# Reading a Binding Surface, One Mutation at a Time

## The surface and the starting design

How does a small helical protein hold a surface that offers almost every kind of chemistry at once? This site on the Crinkler effector protein N-terminal domain-containing protein from *Rhizophagus irregularis* sets acidic and basic side chains close together, with a tyrosine, a leucine and several small polar residues among them. A binder has to match charge with opposite charge, cover the greasy patches, and avoid burying polar groups without partners. Everything said here about structure and binding comes from computer prediction; none of it has been measured in a laboratory.

Target sequence: MQITLKCFVLGENLSNSFKVKIDTGDTVLDLKKLIFEKKKNDITSKYPSELKLWKVDIGKDDEEKRKILRNQSRYTSELEGTELSPDESISKSWHSTGNRQPKENSIHVIVRGKLD

Starting binder sequence: SPNWGNLPPHAKKIVKEFDRMAVRIRRKVKDEKSKRIVDEALSELRNLNSADEKAVVERAEDIIIKMLKKLRANQ

The binder has 75 residues and touches the target with helix 1 and helix 3. Near one end of the site, binder residues His10, Ile14, Glu53, Lys54 and Val57 gather around the target's Tyr47, and Glu53 also forms a salt bridge with Lys46. In the middle, binder Phe18, Glu61, Ile64 and Ile65 meet target residues Leu29, Pro48 and Ser49, while Asp62 pairs with Lys33. Toward the other end, binder Met21, Arg24, Ile25, Leu68, Lys69 and Arg72 face a stretch rich in acid, including Asp26, Asp30 and Asp87.

Each step below tries one or more mutations on the current lead, which at first is the starting design. Try to answer each question before reading on.

## Across the two contact helices

Classify the variant with methionine 21 to glutamine, glutamate 61 to arginine and leucine 68 to phenylalanine: affinity-enhancing, affinity-reducing, or neutral toward the target? It is predicted to be strongly affinity-reducing, so the current lead stays as it is. In the lead, Met21 lies against Asp87, Leu68 covers Thr27 and Asp87, and Glu61 contacts Pro48 and hydrogen-bonds to Ser49. For the variant, the model finds no docked arrangement it can trust, so the new side chains have no contacts to compare. The three mutations arrive together, and the loss cannot be pinned on any one of them.

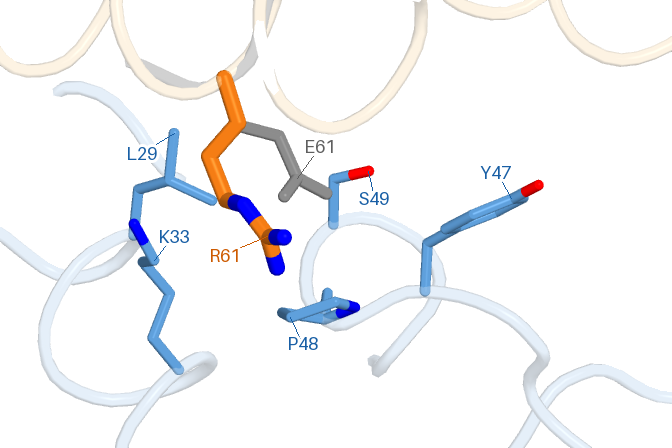
Modelled close-up of glutamate 61 to arginine, laid onto the earlier design's pose, with the old side chain gray, the new one orange and target residues Leu29, Lys33, Tyr47, Pro48 and Ser49 blue. Here and below, any dashes link polar atoms that lie close in one sampled model; the text follows the consensus of the predictions, so the two can differ.

Does the variant with phenylalanine 18 to histidine, arginine 24 to lysine and arginine 72 to phenylalanine lose or gain affinity relative to the current lead? Neither, by prediction: the two rank about the same, and the lead is kept. His18 only grazes Leu29 and Ser49, which Phe18 covers more fully. Lys24 loses the salt bridge that Arg24 makes with Asp87. Phe72 gives up Arg72's contact with Gly25 and hydrogen bond to Ser89, but lies against Thr27, Glu88 and Ser89 instead, and the binder's Glu61 gains contact with Leu29. These gains may offset the losses, though the combination cannot show which matter.

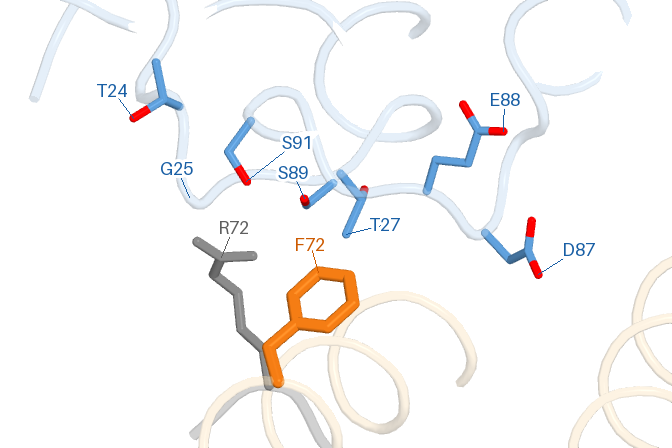
Close-up of arginine 72 to phenylalanine, with target residues Thr24, Gly25, Thr27, Asp87, Glu88, Ser89 and Ser91.

Would the binder with lysine 16 to arginine, in helix 1, bind the target more weakly than the current lead, or more strongly? Probably neither; the predicted affinity is roughly equal, and the mutation is not carried forward. Neither Lys16 nor Arg16 holds a steady contact with the target, and both are positively charged, so a small effect is unsurprising. The model does lose the salt bridge between the binder's Arg24 and Asp87, with no clear change in rank.

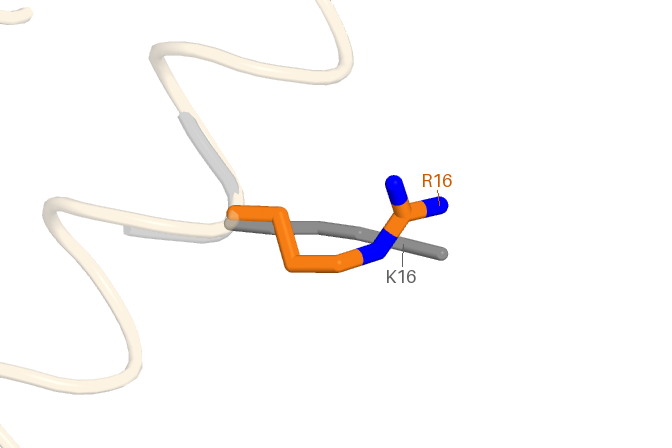
Close-up of lysine 16 to arginine, with no target residue near enough to be drawn.

True or false: isoleucine 25 to valine, leucine 68 to phenylalanine and lysine 69 to threonine together boost the binder's affinity for the target? False; predicted affinity goes down, and by a lot, so the lead stands. Phe68 still covers Thr27 and Asp87, as Leu68 does. The smaller Val25 hardly reaches Asp87, and Arg24's salt bridge with that residue disappears. Thr69 has no steady contact, whereas Lys69 pairs with both Asp26 and Asp30. Replacing a positive side chain with a neutral one beside two acids is a plausible part of the loss, but the step does not isolate it.

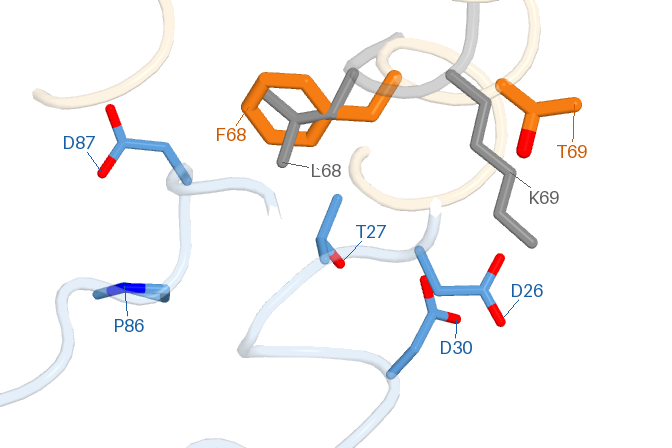
Close-up of leucine 68 to phenylalanine and lysine 69 to threonine, with target residues Asp26, Thr27, Asp30, Pro86 and Asp87.

## From the helix 1 loop to the middle of helix 3

Classify lysine 30 to arginine, in the loop after helix 1: affinity-enhancing, affinity-reducing, or neutral? Neutral, by prediction, and the current lead remains unchanged. This position makes no steady contact with the target before or after the mutation, and the positive charge is kept. Arg24's salt bridge with Asp87 is again absent from the variant's model, and again the ranking hardly moves.

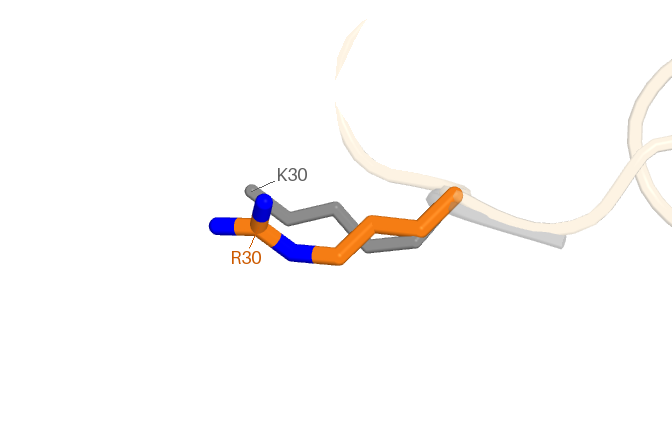
Close-up of lysine 30 to arginine, with no target residue near enough to be drawn.

Does leucine 68 to asparagine, in helix 3, lose or gain affinity relative to the current lead? It is predicted to lose affinity, plainly though not drastically, and is set aside. Leu68 covers both Thr27 and Asp87; Asn68 keeps only Thr27. Elsewhere, the binder's Arg72 picks up a salt bridge with Asp23, which does not rescue the prediction. Because this mutation stands alone, the loss belongs to it, and a likely reason is that a polar side chain replaces a nonpolar one in this contact.

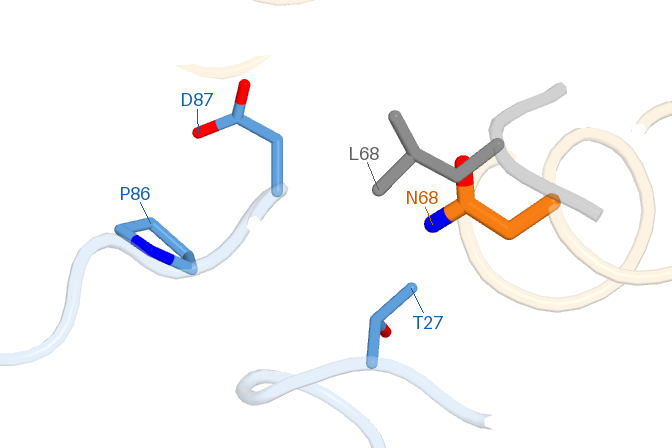
Close-up of leucine 68 to asparagine, with target residues Thr27, Pro86 and Asp87.

Would a variant carrying phenylalanine 18 to tryptophan, valine 57 to leucine and isoleucine 65 to serine bind more weakly than the current lead, or more strongly? Much more weakly, according to the prediction, and none of the three is adopted. In the lead, Phe18 contacts Leu29 and Ser49, Val57 contacts Tyr47, and Ile65 spans Leu29, Asp30 and Lys33. The variant has no reliably modelled interface, so what replaces these contacts is unknown. Serine is much smaller and more polar than isoleucine, which may hurt at position 65, but the other two mutations could contribute as well.

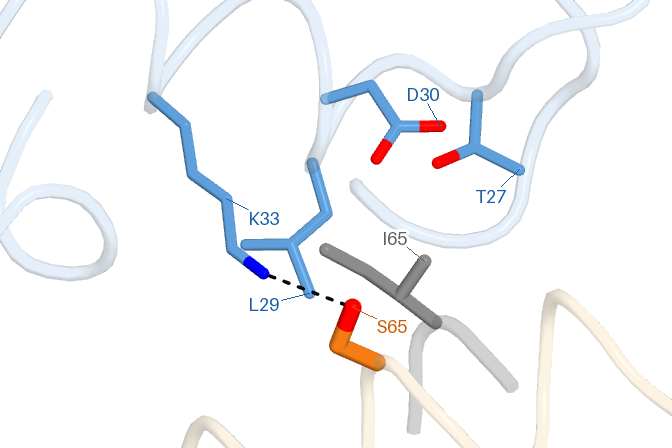
Close-up of isoleucine 65 to serine, with target residues Thr27, Leu29, Asp30 and Lys33.

True or false: arginine 24 to leucine, glutamate 53 to arginine and isoleucine 64 to valine together raise the binder's affinity? False; the prediction is a large drop, and the lead holds. Glu53 pairs with Lys46 and hydrogen-bonds to Tyr47. Arg53 still rests on Tyr47 but brings positive charge close to positive Lys46, a probable source of trouble. Leu24 no longer pairs with Asp87, and Val64 makes only slight contact with Leu29. Contacts from the binder's Ile14 to Glu50, Phe18 to Ser49 and Ile25 to Asp87 vanish too, so the blame remains shared.

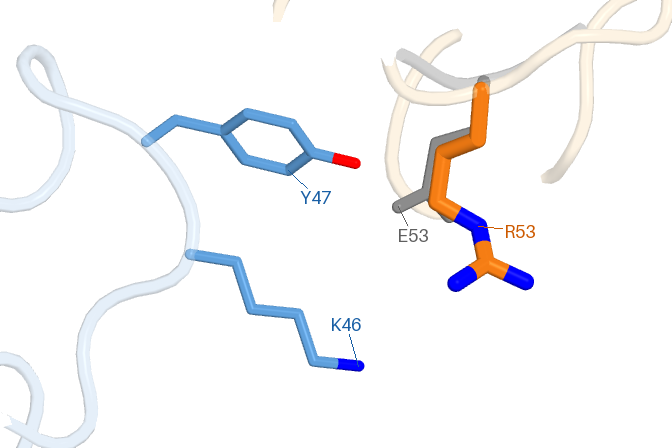
Close-up of glutamate 53 to arginine, with target residues Lys46 and Tyr47.

## The N-terminal segment and the Tyr47 contact

Classify the variant with asparagine 3 to valine, leucine 7 to valine and lysine 13 to arginine: affinity-enhancing, affinity-reducing, or neutral? Affinity-enhancing, by a plain predicted margin, so all three mutations are carried forward into a new current lead. The contacts do not explain why. Positions 3 and 7, in the loop before helix 1, touch nothing steadily before or after. Arg13, in helix 1, sits near the target's Lys114, a pairing of like charges that should not help by itself. The model even loses Arg24's salt bridge and Ile25's contact, both with Asp87. The gain belongs to the set, not to any one member.

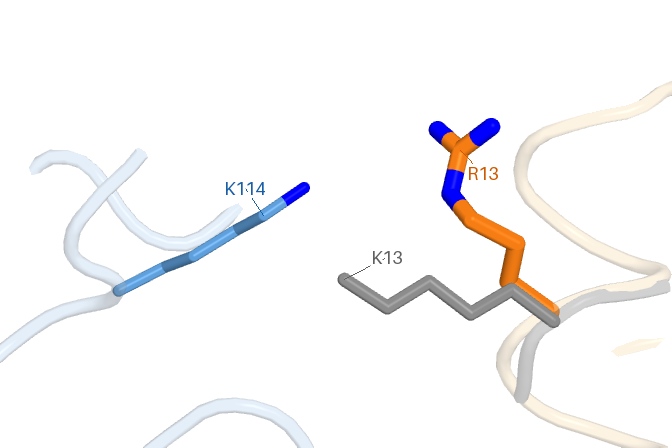
Close-up of lysine 13 to arginine, with target residue Lys114.

Relative to this new lead, does the variant with isoleucine 14 to methionine, phenylalanine 18 to tyrosine and lysine 69 to glutamate lose or gain affinity? It loses a great deal, by prediction, and the lead is retained. Met14 keeps Ile14's contacts with Tyr47 and Glu50. Tyr18 exchanges Phe18's contacts with Leu29 and Ser49 for a hydrogen bond to Ser49. Glu69 loses both of Lys69's salt bridges, to Asp26 and Asp30; negative charge near those acids is a likely liability. Lys54 also loses Tyr47, and Glu61 loses part of its hold around Pro48 and Ser49. The individual costs cannot be separated.

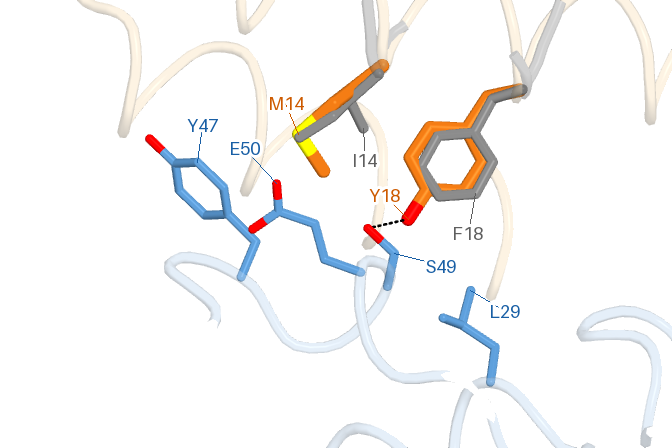
Close-up of isoleucine 14 to methionine and phenylalanine 18 to tyrosine, with target residues Leu29, Tyr47, Ser49 and Glu50.

Would glutamate 53 to aspartate, in helix 3, bind more weakly than the current lead, or more strongly? More weakly, most likely: the predicted loss is plain, and Glu53 stays. Asp53 keeps the salt bridge with Lys46 and the hydrogen bond to Tyr47, but not the packing against Tyr47. Ile14 and Lys54 lose their contact with that tyrosine as well. New contacts elsewhere, including a salt bridge between the binder's Glu61 and Lys33, do not make up the difference. Aspartate has the right charge, but its shorter side chain probably covers too little of Tyr47.

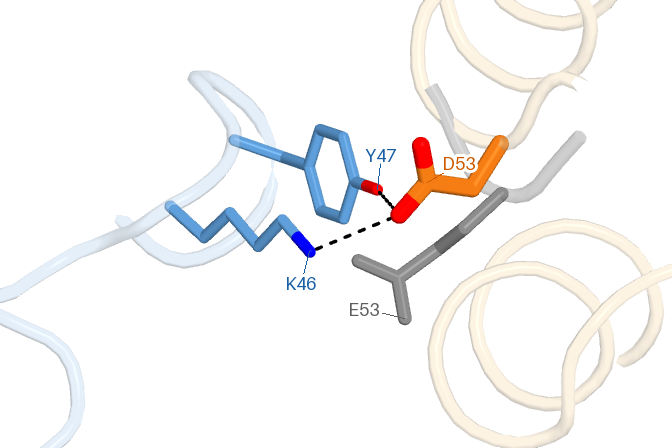
Close-up of glutamate 53 to aspartate, with target residues Lys46 and Tyr47.

True or false: arginine 72 to glutamate, near the end of helix 3, boosts the binder's affinity? False; predicted affinity stays about level, and Arg72 remains in the lead. Arg72 contacts Gly25 and hydrogen-bonds to Ser89 and Ser91, while Glu72 makes only marginal contact with Ser89. His10 gains contact with Glu50, which may compensate a little. On paper the mutation gives up more than it gains, so the contacts alone do not account for the level result.

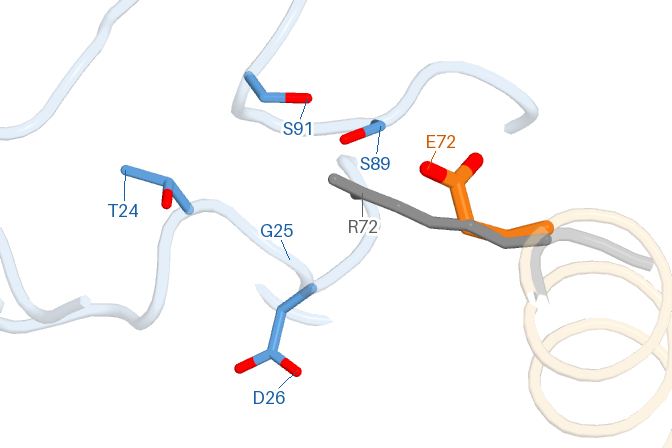
Close-up of arginine 72 to glutamate, with target residues Thr24, Gly25, Asp26, Ser89 and Ser91.

Classify isoleucine 14 to asparagine, in helix 1: affinity-enhancing, affinity-reducing, or neutral? Strongly affinity-reducing, by prediction, so Ile14 is kept. Asn14 gains hydrogen bonds to Ser49 and Glu50 and still touches Glu50, but it loses Tyr47. The binder's His10 gains contacts with Lys46 and Glu50, while Lys69 loses its salt bridge with Asp30 and Arg72 its contact with Gly25. This is a single mutation, so the cost is its own: the new hydrogen bonds apparently do not repay the nonpolar contact lost from the aromatic Tyr47.

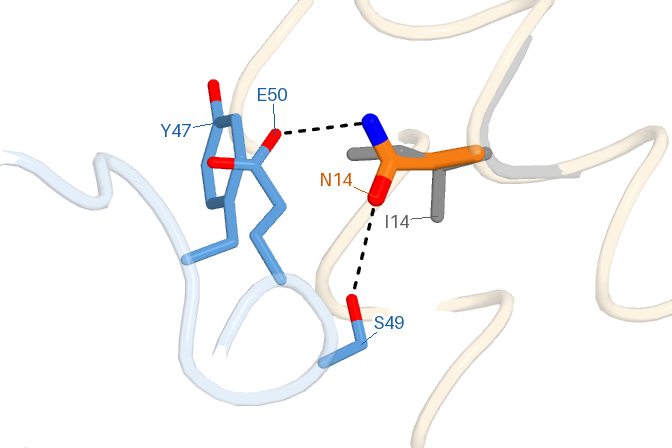
Close-up of isoleucine 14 to asparagine, with target residues Tyr47, Ser49 and Glu50.

## The Asp87 edge and the middle of helix 3

Does leucine 68 to alanine lose or gain affinity relative to the current lead? It gains, by a plain predicted margin, and Ala68 joins the three earlier mutations in a new lead. The smaller side chain gives up Thr27 but keeps Asp87. Around it, Ile25 regains Asp87, His10 reaches Glu50, and Glu61 touches Leu29, at the cost of Glu61's contact with Pro48 and Arg72's with Gly25. A reasonable inference is that a small, nonpolar residue here lets the neighbors settle better, whereas the polar asparagine tried earlier does not help.

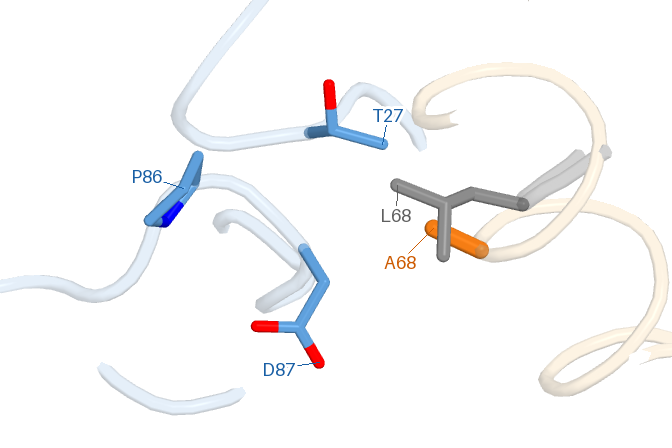
Close-up of leucine 68 to alanine, with target residues Thr27, Pro86 and Asp87.

Would methionine 21 to glutamine, valine 57 to alanine and glutamate 61 to proline together bind more weakly than the current lead, or more strongly? Far more weakly, by prediction, and the lead does not change. Gln21 swaps contact with Pro86 and Asp87 for a hydrogen bond to Asp87. Ala57 still touches Tyr47. Pro61 keeps Leu29 and Ser49 but loses Lys33 and both hydrogen bonds to Ser49, as expected for a side chain with no polar group. The whole binder also shifts on the target, and the salt bridge between Asp62 and Lys33 breaks. With so much moving, no single culprit emerges.

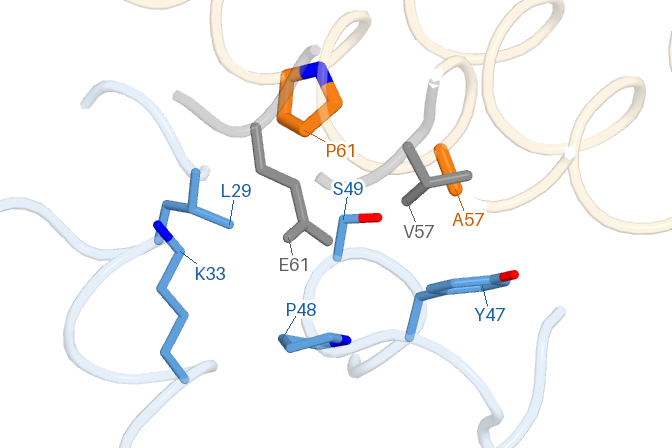
Close-up of glutamate 61 to proline and valine 57 to alanine, with target residues Leu29, Lys33, Tyr47, Pro48 and Ser49.

True or false: methionine 21 to phenylalanine, lysine 54 to asparagine and glutamate 61 to asparagine together improve affinity for the target? False; a large predicted drop follows, and the lead persists. The lead has Met21 on Pro86 and Asp87, Lys54 on Tyr47, and Glu61 on Leu29, Lys33 and Ser49. The model offers no dependable placement for the variant, so its new contacts cannot be read. Asn61 lacks the negative charge that suits nearby Lys33, which may contribute, but the cause stays open.

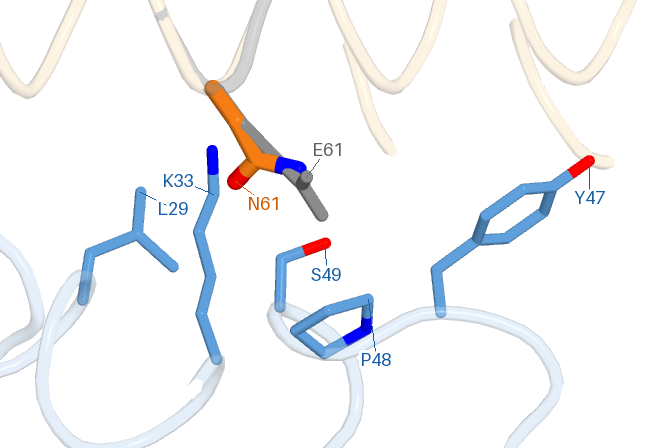
Close-up of glutamate 61 to asparagine, laid onto the earlier design's pose, with target residues Leu29, Lys33, Tyr47, Pro48 and Ser49.

Classify isoleucine 65 to phenylalanine, in the middle of helix 3: affinity-enhancing, affinity-reducing, or neutral? Strongly affinity-reducing, the prediction says, and Ile65 stays. Ile65 touches Leu29, Asp30 and Lys33; Phe65 keeps Asp30, adds Thr27 and loses the other two. Lys54 loses Tyr47, Glu61 loses Lys33, and Asp62's salt bridge with Lys33 goes as well. Here the mutation is alone, and the larger aromatic side chain probably fits this spot poorly.

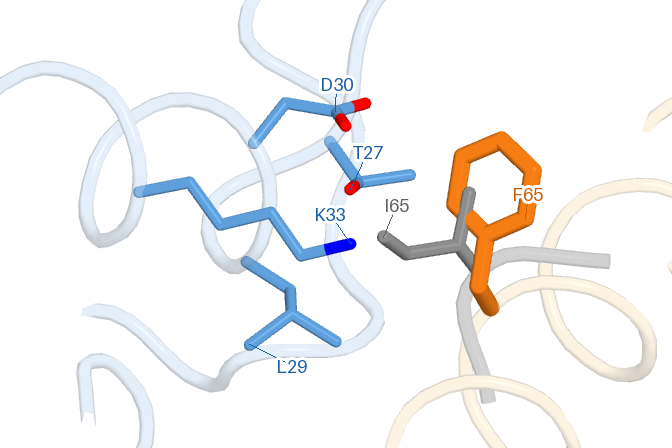
Close-up of isoleucine 65 to phenylalanine, with target residues Thr27, Leu29, Asp30 and Lys33.

Does the variant with isoleucine 14 to methionine, glutamate 61 to arginine and alanine 68 to proline lose or gain affinity relative to the current lead? It is predicted to lose heavily, and is not adopted. The lead's Ile14 contacts Tyr47 and Glu50, its Glu61 binds around Ser49 and Lys33, and its Ala68 touches Asp87. No credible interface is modelled for the variant. Arg61 would put positive charge where Glu61 meets positive Lys33, a likely problem, though the other two mutations may share in the loss.

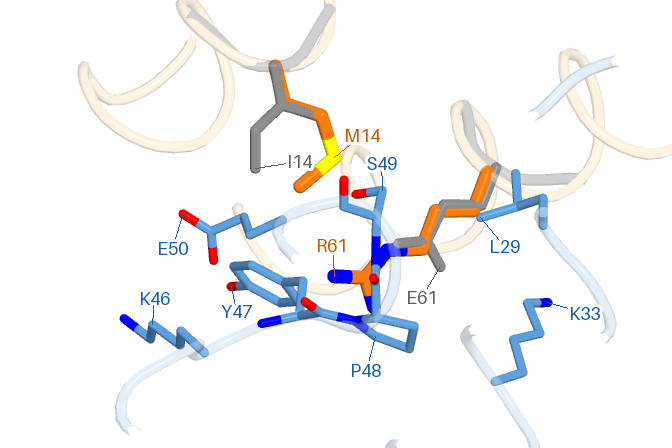
Close-up of glutamate 61 to arginine and isoleucine 14 to methionine, laid onto the earlier design's pose, with target residues Leu29, Lys33, Lys46, Tyr47, Pro48, Ser49 and Glu50.

The best design overall is therefore the lead with valine 3, valine 7, arginine 13 and alanine 68, predicted to bind far better than the starting design.

Final binder sequence: SPVWGNVPPHAKRIVKEFDRMAVRIRRKVKDEKSKRIVDEALSELRNLNSADEKAVVERAEDIIIKMAKKLRANQ

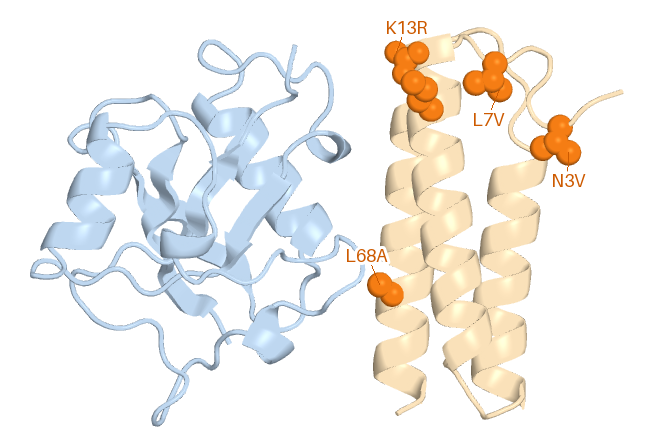
The whole final complex, with the target pale blue, the binder pale orange and the side chains that differ from the start shown as orange spheres.

## What this target wants from a binder

The predictions favor a nonpolar cover over Tyr47 with acid beside it. Binder position 14 wants isoleucine rather than a polar residue such as asparagine. Position 53 wants glutamate: it has the charge to pair with Lys46 and the length to cover Tyr47, and aspartate alone falls short.

In the middle of helix 3, position 65 wants isoleucine, since phenylalanine alone is costly. Glu61 looks worth keeping for its contacts with Ser49 and Lys33: arginine, proline and asparagine all appear in strongly weakened variants, though always with other mutations. Near Asp87, position 68 favors small, nonpolar alanine over leucine, and leucine over asparagine. Lys69 suits Asp26 and Asp30, and both replacements tried there belong to losing sets, so its value is likely but not isolated.

Other positions are more forgiving. Arg16 and Arg30 change little, and position 72 tolerates glutamate. Arg24's salt bridge with Asp87 can vanish without a predicted penalty. The valines at 3 and 7 and the arginine at 13 help as a group, for reasons the contacts do not reveal.

What to avoid, then, is polar replacement at positions 14 and 68, extra bulk at 65, and, more tentatively, positive charge facing Lys46 or Lys33 and negative charge facing Asp26 and Asp30.